Mutating a nanobody against a SKP1-like protein

The target, a SKP1-like protein from Petrosaviidae: MSPEASKKLEPPKMVVLRAYGGAEFEVDVVVASQSGTIKNMIDDGWSVESGVPLPNVEGPVLAKMVEYWKRHVEGGGEEELKEWDKGFVEREKQDLLVITMAAHYLDSQPLFELCCQAVADTIKDMAVEDVREYFGIENDFTPEEERKMRVAHSWAFQ

The starting nanobody: EVQLVESGGGLVQPGGSLRLSCAASGRTSSINHMGWFRQAPGQEREFVALINVRDGRGDYSDSAKGRFTISRDNAKNTVYLQMNSLKPEDTGVYFCAALRRDGPMQWYWGQGTQVTVSS

Structure prediction before any mutation:
Amino acid sequence: MSPEASKKLEPPKMVVLRAYGGAEFEVDVVVASQSGTIKNMIDDGWSVESGVPLPNVEGPVLAKMVEYWKRHVEGGGEEELKEWDKGFVEREKQDLLVITMAAHYLDSQPLFELCCQAVADTIKDMAVEDVREYFGIENDFTPEEERKMRVAHSWAFQ
Amino acid sequence: EVQLVESGGGLVQPGGSLRLSCAASGRTSSINHMGWFRQAPGQEREFVALINVRDGRGDYSDSAKGRFTISRDNAKNTVYLQMNSLKPEDTGVYFCAALRRDGPMQWYWGQGTQVTVSS
């Protein structure tokens, strides 16, 4: 069997991601590697078959991140991706802060930046007390994490 | 910054039991998960069990379910792995692991303790 025939016959490598609460996602390694953190764990020799635990990420949140990663691995035209991203943040509006935290936690920088911009757009016209309620009710951000999100979009707070 | 010390490994016959301990020290206030991974020679590091140290909820690999129990003693910053009905395939170095909630995800590891299951 030639080297080229062997390469064409190899199935895509899969990794099992284990979210908090036990939900499992079998994901193409290329897709999972959209997370720098997960990529590093795989590169460091963690068993992809036994699973990579992500215990600080809830199953529903991880599912949404996987959806984003799959779409961006698939690719397409720049305007098509921008329109998809716009739809994604609108559809996920209620979980936006939690997805933002998870994207930062897992080093998914494009998703993190998308979410930070969407948060900034959401709060740009809110009164200060409404902004405090938004951050306090929707997530368990530390003051430092909240400040990082505000600093990243500081023009929205001026 | 976080230091983890394992104990309790050893040699045991098939069907036997062992209890592993892992004590955390250093900057432990943001640790929210602790547990164990194992690695046999020539094999990848494999998830065994994790516990959320704040609420006590455990999570287990398929190979550990029903045989292993993870528990915590928060006063001592220590977690335990009770391993029952041990099999030769459980042989390996067991590493304590800890995970902080804050900042980007980073695992902290102990130096490992040897578990050998053999006749």

The site joined a strand and loop region (Arg18 to Gly22), a loop bearing Trp46, a stretch from Pro53 to Asn56, and helices carrying Thr37, Met41, His104 and Tyr105. Three-letter names denote target residues, while the binder's are spelled out and numbered sequentially along its chain. All structures and outcomes here were computed, and none came from an assay. Each step was compared with the baseline, the best design up to then.

1. Histidine 33 to phenylalanine in CDR1 came with leucine 50 to isoleucine and valine 53 to leucine in CDR2. The histidine had packed on Tyr20 and Pro55 and hydrogen-bonded to Asn56 and the Pro55 backbone; the leucine had touched Pro53 and Pro55, and the valine nothing steadily. With these applied, predicted binding was enhanced, and the variant became the baseline. Phenylalanine packed against Tyr20, Pro55 and Asn56, isoleucine kept only Pro55, and position 53 still made no steady contact. An aromatic ring plausibly suited this patch, but no single mutation could be credited.

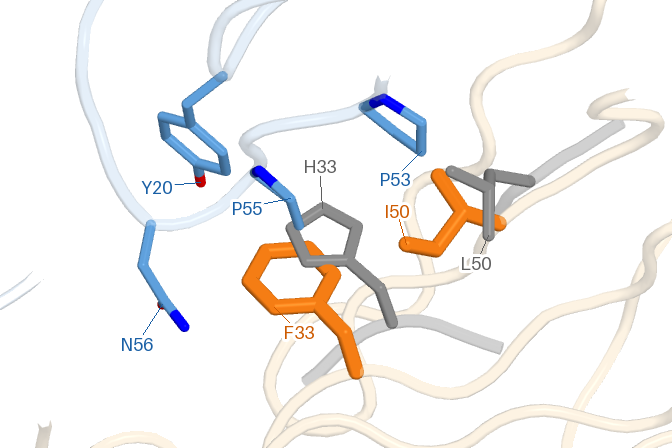
Histidine 33 to phenylalanine and leucine 50 to isoleucine near Tyr20, Pro53, Pro55 and Asn56, with old side chains gray, new ones orange and target residues blue. Each close-up shows one of several predicted models, with close polar atoms joined by dashes; the text follows the consensus of the predictions, so the two can differ.

2. This step made isoleucine 31 to valine, phenylalanine 33 to histidine and, in CDR3, methionine 105 to glutamine. Position 31 had no steady partner, phenylalanine lay on the Tyr20 patch, and methionine touched Thr37, Met41, Leu54 and Tyr105. The set was predicted to be affinity-neutral, so the baseline stayed. Histidine regained its hydrogen bonds. Glutamine gave up Met41 and Leu54 but kept Thr37 and the backbone pairing with Tyr105, suggesting that methionine's extra packing was dispensable.

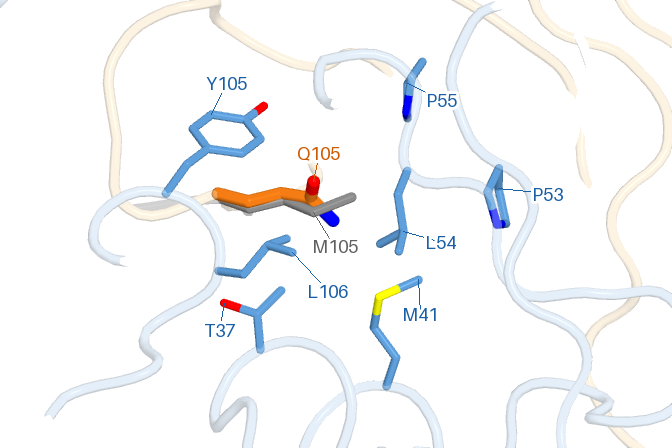
Methionine 105 to glutamine beside Thr37, Met41, Leu54 and Tyr105.

3. Next came asparagine 32 to aspartate, glycine 103 to lysine and tryptophan 107 to phenylalanine. Asparagine had hydrogen-bonded to Asn56, glycine had grazed His104 and Tyr105, and tryptophan had rested on Trp46 and Pro53. Against the baseline, predicted binding deteriorated sharply, and no reliable pose emerged. A smaller ring may have covered that hydrophobic surface poorly, or CDR3 may have needed glycine's flexibility.

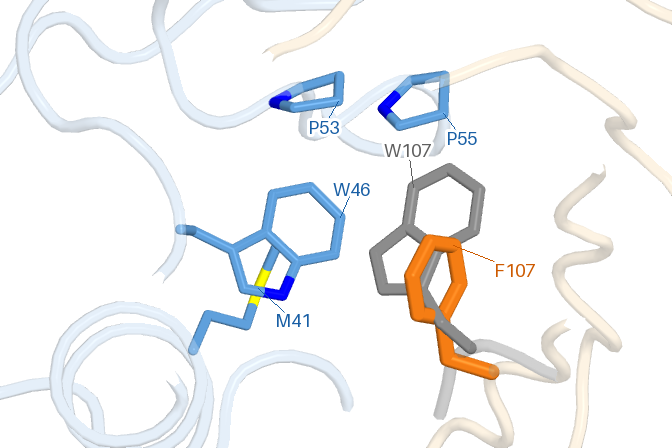
Tryptophan 107 to phenylalanine near Trp46 and Pro53, with the variant laid onto the earlier pose.

4. The mutations were phenylalanine 33 to glutamine, leucine 99 to isoleucine and proline 104 to arginine. The first two residues had shared Pro55, while the proline had brushed His104 and Tyr105. With these, modelled binding weakened greatly, leaving no trustworthy pose. Losing the ring at 33 or proline's restraint on the loop could have been responsible.

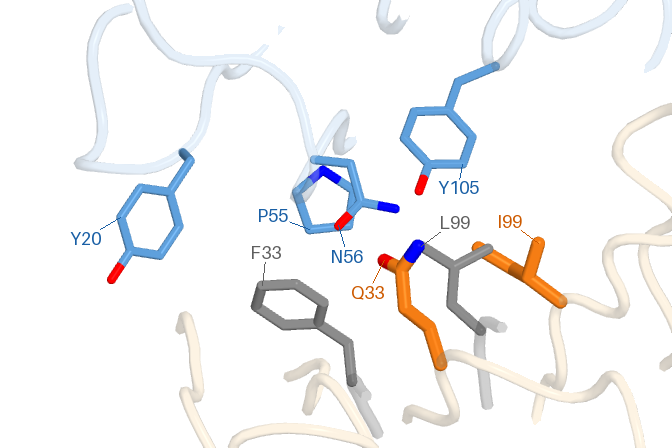
Phenylalanine 33 to glutamine and leucine 99 to isoleucine around Tyr20, Pro55 and Asn56.

5. Asparagine 32 to aspartate and phenylalanine 33 to aspartate altered the residues facing Asn56, and methionine 105 to threonine altered the one against Thr37 and Tyr105. In the prediction, the changes seemed to hurt badly. The pose shifted: position 32 lost its contact, 33 kept only a hydrogen bond to Asn56, and threonine merely skimmed the helices without the Tyr105 backbone pairing. These short side chains probably could not replace the lost packing.

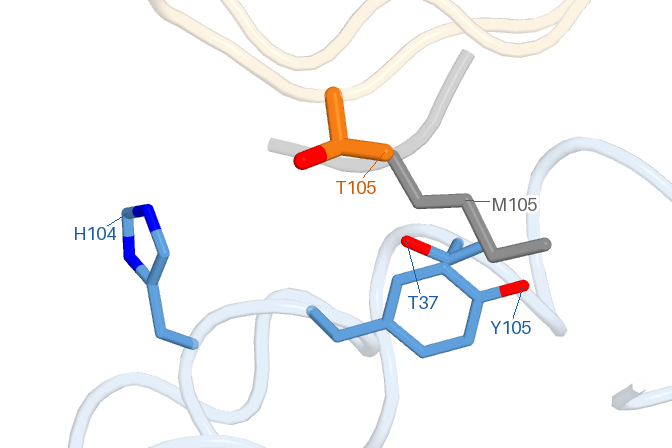
Methionine 105 to threonine near Thr37, His104 and Tyr105, with the old binder laid onto the new pose.

6. Phenylalanine 33 to histidine, on the Tyr20 patch, was combined with arginine 100 to leucine and arginine 101 to histidine. The backbone of arginine 100 had hydrogen-bonded to Asn56 and Tyr105, which its neighbour only grazed. Relative to the baseline, this variant was expected to bind far worse, and it could not be placed with confidence. Histidine 33 had been tolerated before, so suspicion fell on the arginine replacements.

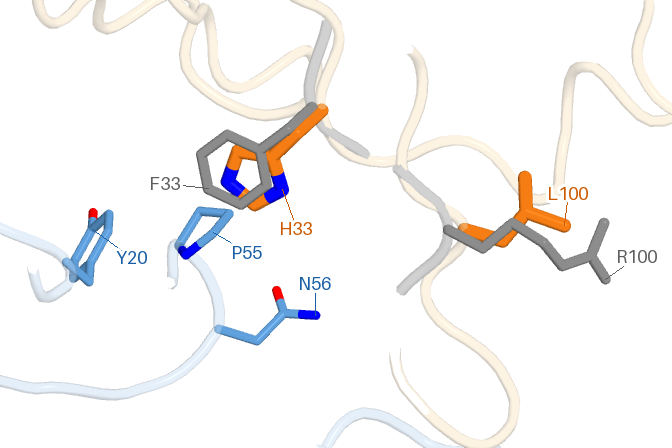
Phenylalanine 33 to histidine and arginine 100 to leucine near Tyr20, Pro55 and Asn56.

7. Asparagine 32 to glutamine, isoleucine 50 to leucine and arginine 100 to leucine changed residues contacting Asn56, Pro55, and both Asn56 and Tyr105, respectively. With these applied, predicted binding was much reduced, with no dependable pose. Leucine 100 was shared with the previous step. Although arginine bonded through its backbone, its side chain may have helped hold the loop in shape.

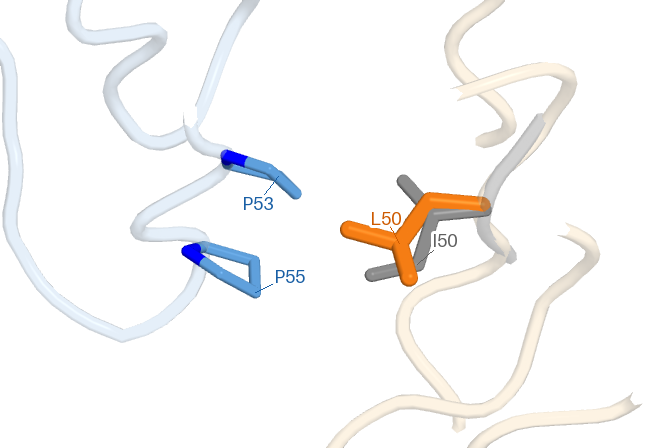
Isoleucine 50 to leucine beside Pro53 and Pro55, with the variant laid onto the earlier pose.

8. Phenylalanine 33 to histidine, isoleucine 50 to leucine and leucine 99 to valine changed three residues touching Pro55, while methionine 105 to glutamine changed the one reaching Met41 and Leu54. The set was predicted to be affinity-enhancing and became the baseline. All three positions still packed on Pro55, histidine bonded to its backbone, and binder tryptophan 107 now reached it too. Glutamine retained Thr37 and Tyr105. The smaller valine may have let the binder close around Pro55, though this was not isolated.

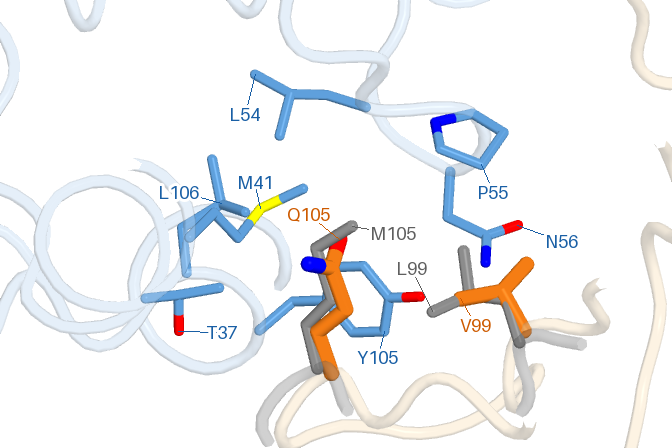
Methionine 105 to glutamine and leucine 99 to valine among Thr37, Pro55 and Tyr105.

9. Arginine 57 to leucine, arginine 101 to proline and aspartate 102 to serine replaced residues that only brushed the target, the first near Tyr20 and the others near Tyr105. Compared with the baseline, computed binding deteriorated steeply. The new side chains also made little contact, but binder arginine 100 lost both backbone hydrogen bonds and glutamine 105 left Thr37. Proline may have distorted CDR3, despite a new contact between binder glutamine 106 and Tyr105.

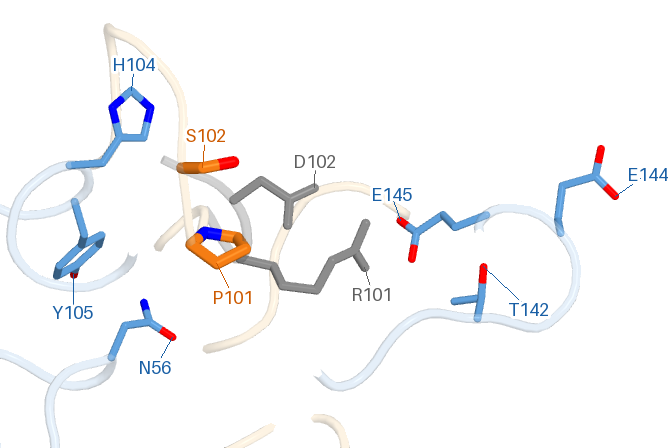
Aspartate 102 to serine and arginine 101 to proline near Asn56, Tyr105 and Thr142.

10. This step made serine 30 to isoleucine, valine 99 to aspartate and aspartate 102 to isoleucine. Serine had no steady contact, valine sat on Pro55, and aspartate grazed Tyr105 and Thr142. With these, predicted binding weakened severely and no credible pose remained. A charge against the nonpolar Pro55 ring was the likeliest cause.

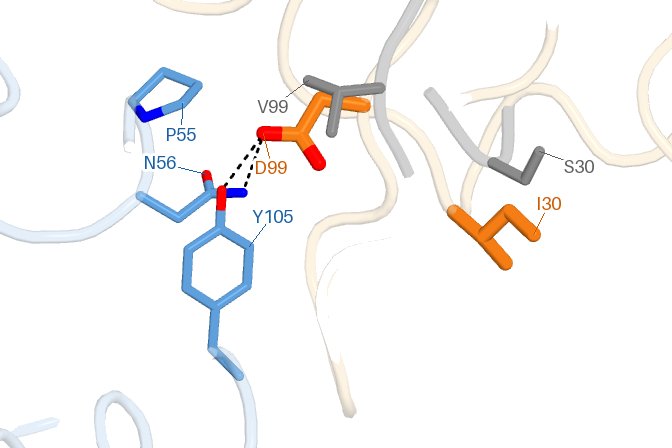
Valine 99 to aspartate and serine 30 to isoleucine, shown with Pro55, Asn56 and Tyr105.

11. Serine 30 to isoleucine returned with aspartate 102 to serine and glutamine 106 to lysine; of the old residues, only aspartate had touched the target, and lightly. The changes seemed to do little to modelled binding, and the baseline stayed. All three positions remained peripheral. Binder arginine 101 gained a salt bridge to Asp140, perhaps offsetting the bond that arginine 100 lost to Tyr105. Isoleucine 30 and serine 102 thus looked unlikely to explain the preceding two losses.

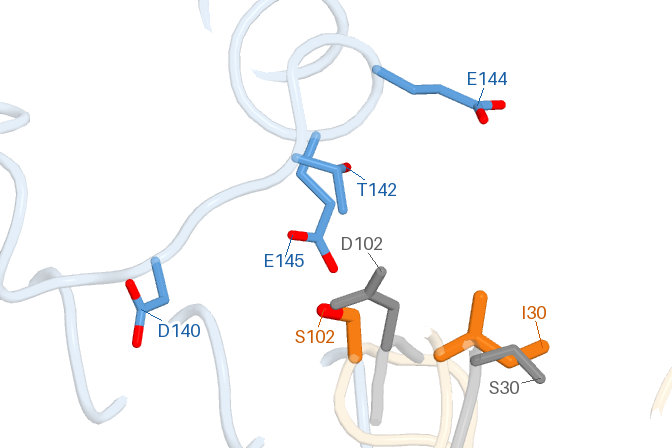
Aspartate 102 to serine and serine 30 to isoleucine, shown with Asp140 and Thr142.

12. Aspartate 59 to tyrosine accompanied arginine 100 to methionine, aspartate 102 to glutamine and glycine 103 to isoleucine. Aspartate 59 had hydrogen-bonded to the Gly22 backbone, arginine had bonded to Asn56 and Tyr105, and the other two had skimmed Tyr105. Relative to the baseline, the variant was expected to bind much worse, and its pose was uncertain. Disturbing either the Gly22 bond or the shape of CDR3 might have sufficed.

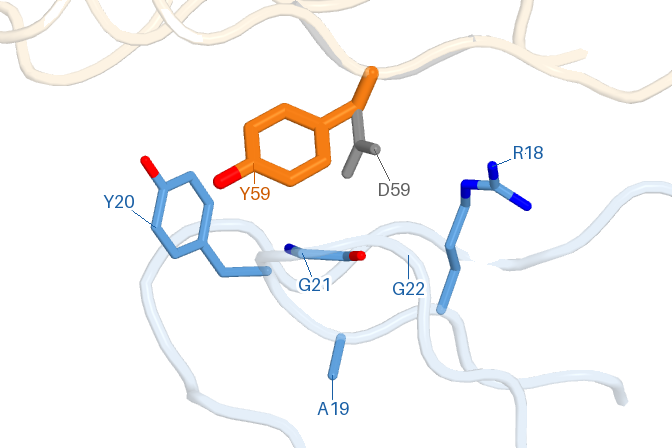
Aspartate 59 to tyrosine beside Tyr20, Gly21 and Gly22, with the variant laid onto the earlier pose.

13. Arginine 57 to isoleucine and aspartate 102 to serine changed light contacts near Tyr20 and Thr142, and glutamine 105 to glutamate changed the residue on Thr37 and Tyr105. With these applied, computed binding was greatly reduced. Glutamate kept the same partners and isoleucine still brushed Tyr20, so the contacts did not explain the loss. Burying a charge at 105 may have been costly, as may removing arginine 57, which step 9 had also done.

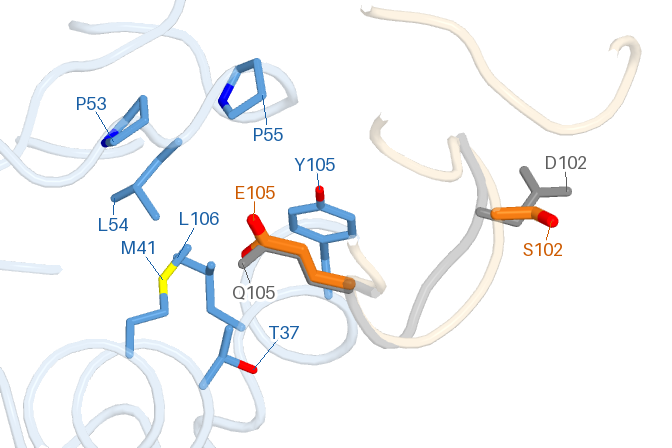
Glutamine 105 to glutamate and aspartate 102 to serine, shown with Thr37, Met41 and Tyr105.

14. The mutations were arginine 54 to aspartate, valine 99 to leucine and aspartate 102 to arginine. Position 54 had no steady partner, valine packed on Pro55, and aspartate grazed Tyr105 and Thr142. The set was predicted to be affinity-reducing. Leucine still touched Pro55, but binder histidine 33 lost its bond to that residue's backbone, and binder tyrosine 60 lost one to Arg18. The larger leucine may have crowded the patch, consistent with step 8.

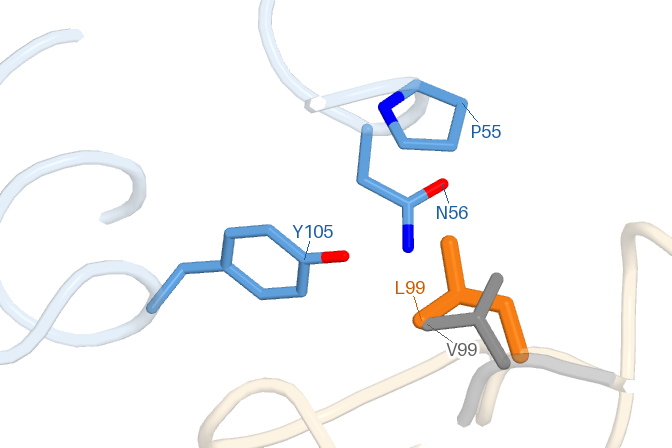
Valine 99 to leucine near Pro55, Asn56 and Tyr105.

15. Aspartate 59 to serine and arginine 100 to phenylalanine changed the hydrogen-bond partners of Gly22 and of Asn56 and Tyr105. Aspartate 102 to threonine and glycine 103 to glutamate changed two glancing contacts. Against the baseline, predicted binding deteriorated drastically, without a convincing pose. As in step 12, arginine 100 and glycine 103 had gone together, and either might have been shaping the loop.

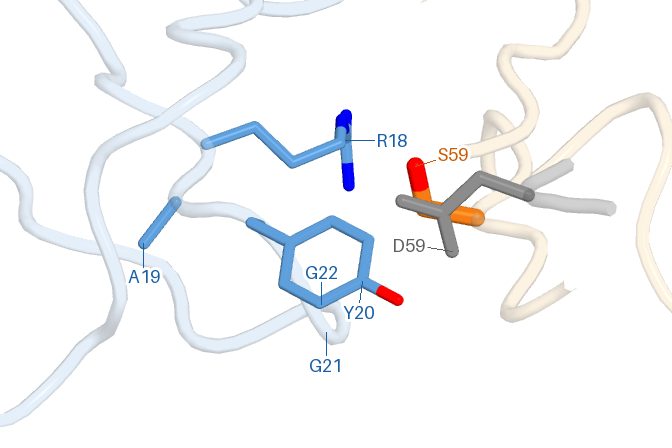
Aspartate 59 to serine beside Tyr20, Gly21 and Gly22.

16. Arginine 54 to aspartate was joined by aspartate 59 to glutamate and arginine 101 to alanine. The old residues had, in order, made no steady contact, bonded to Gly22, and brushed Asn56 and Tyr105. With these, modelled binding improved, giving a new baseline. Glutamate packed on Tyr20 and Gly21 and hydrogen-bonded to the Gly21 backbone, while the other two positions stayed marginal. Its extra methylene plausibly gave a better reach, though the set's more negative charge could also have mattered.

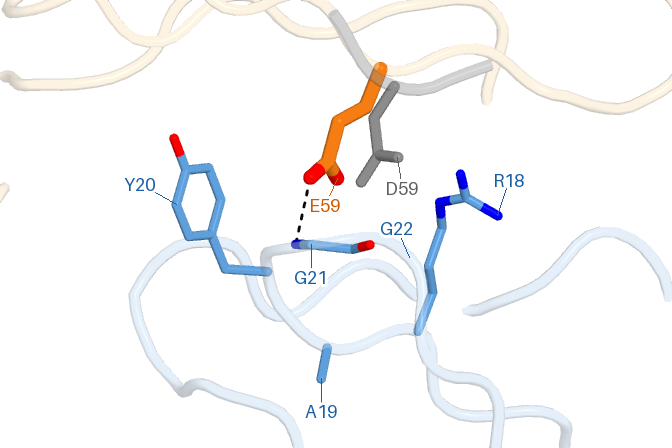
Aspartate 59 to glutamate beside Tyr20, Gly21 and Gly22.

17. This step made asparagine 52 to serine, glutamate 59 to tyrosine, arginine 100 to lysine and proline 104 to lysine. Asparagine had hydrogen-bonded to Tyr20, glutamate had held Tyr20 and Gly21, arginine had bonded to Asn56 and Tyr105, and proline had packed on His104. The changes seemed to hurt predicted binding greatly, and no reliable pose was found. Keeping a positive charge at 100 did not preserve the complex, but four contacts had changed at once.

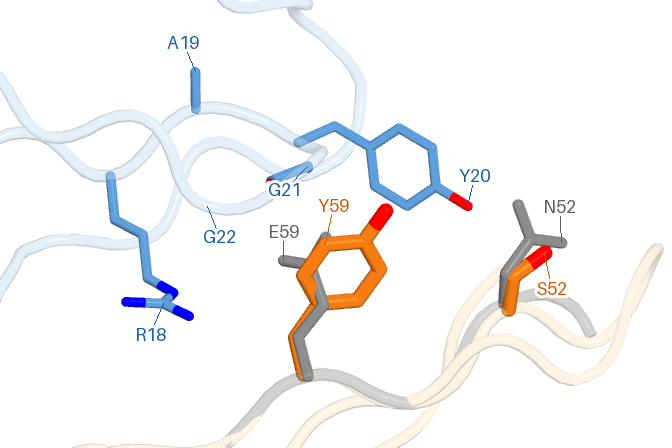
Glutamate 59 to tyrosine and asparagine 52 to serine near Tyr20 and Gly21, with the variant laid onto the earlier pose.

The best design overall came from step 16: EVQLVESGGGLVQPGGSLRLSCAASGRTSSINHMGWFRQAPGQEREFVALINLDDGRGEYSDSAKGRFTISRDNAKNTVYLQMNSLKPEDTGVYFCAAVRADGPQQWYWGQGTQVTVSS

It carried leucine 53, aspartate 54, glutamate 59, valine 99, alanine 101 and glutamine 105. It was predicted to bind far better than the start, with a confidently modelled interface.

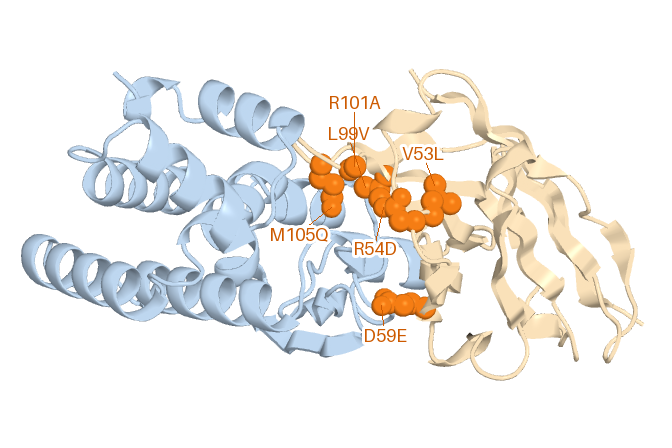
The final complex, with the target pale blue, the binder pale orange and side chains that differ from the start as orange spheres.

For this target, the predictions favored surrounding Pro55 with a ring at binder position 33 and aliphatic residues at 50 and 99, with valine in the best design. Tryptophan 107 and framework aromatics at 37, 47 and 109 covered Trp46 and Pro53. Around this core, they favored asparagine 32 facing Asn56, asparagine 52 and glutamate 59 at the Tyr20 loop, and a long, uncharged residue at 105 pairing its backbone with Tyr105.

They also favored keeping arginines 57 and 100, glycine 103 and proline 104, since every variant replacing one had far worse predicted binding. Acidic residues at 33, 99 or 105, proline at 101 and tyrosine at 59 looked best avoided. Because mutations always came in groups, each of these preferences remained an inference.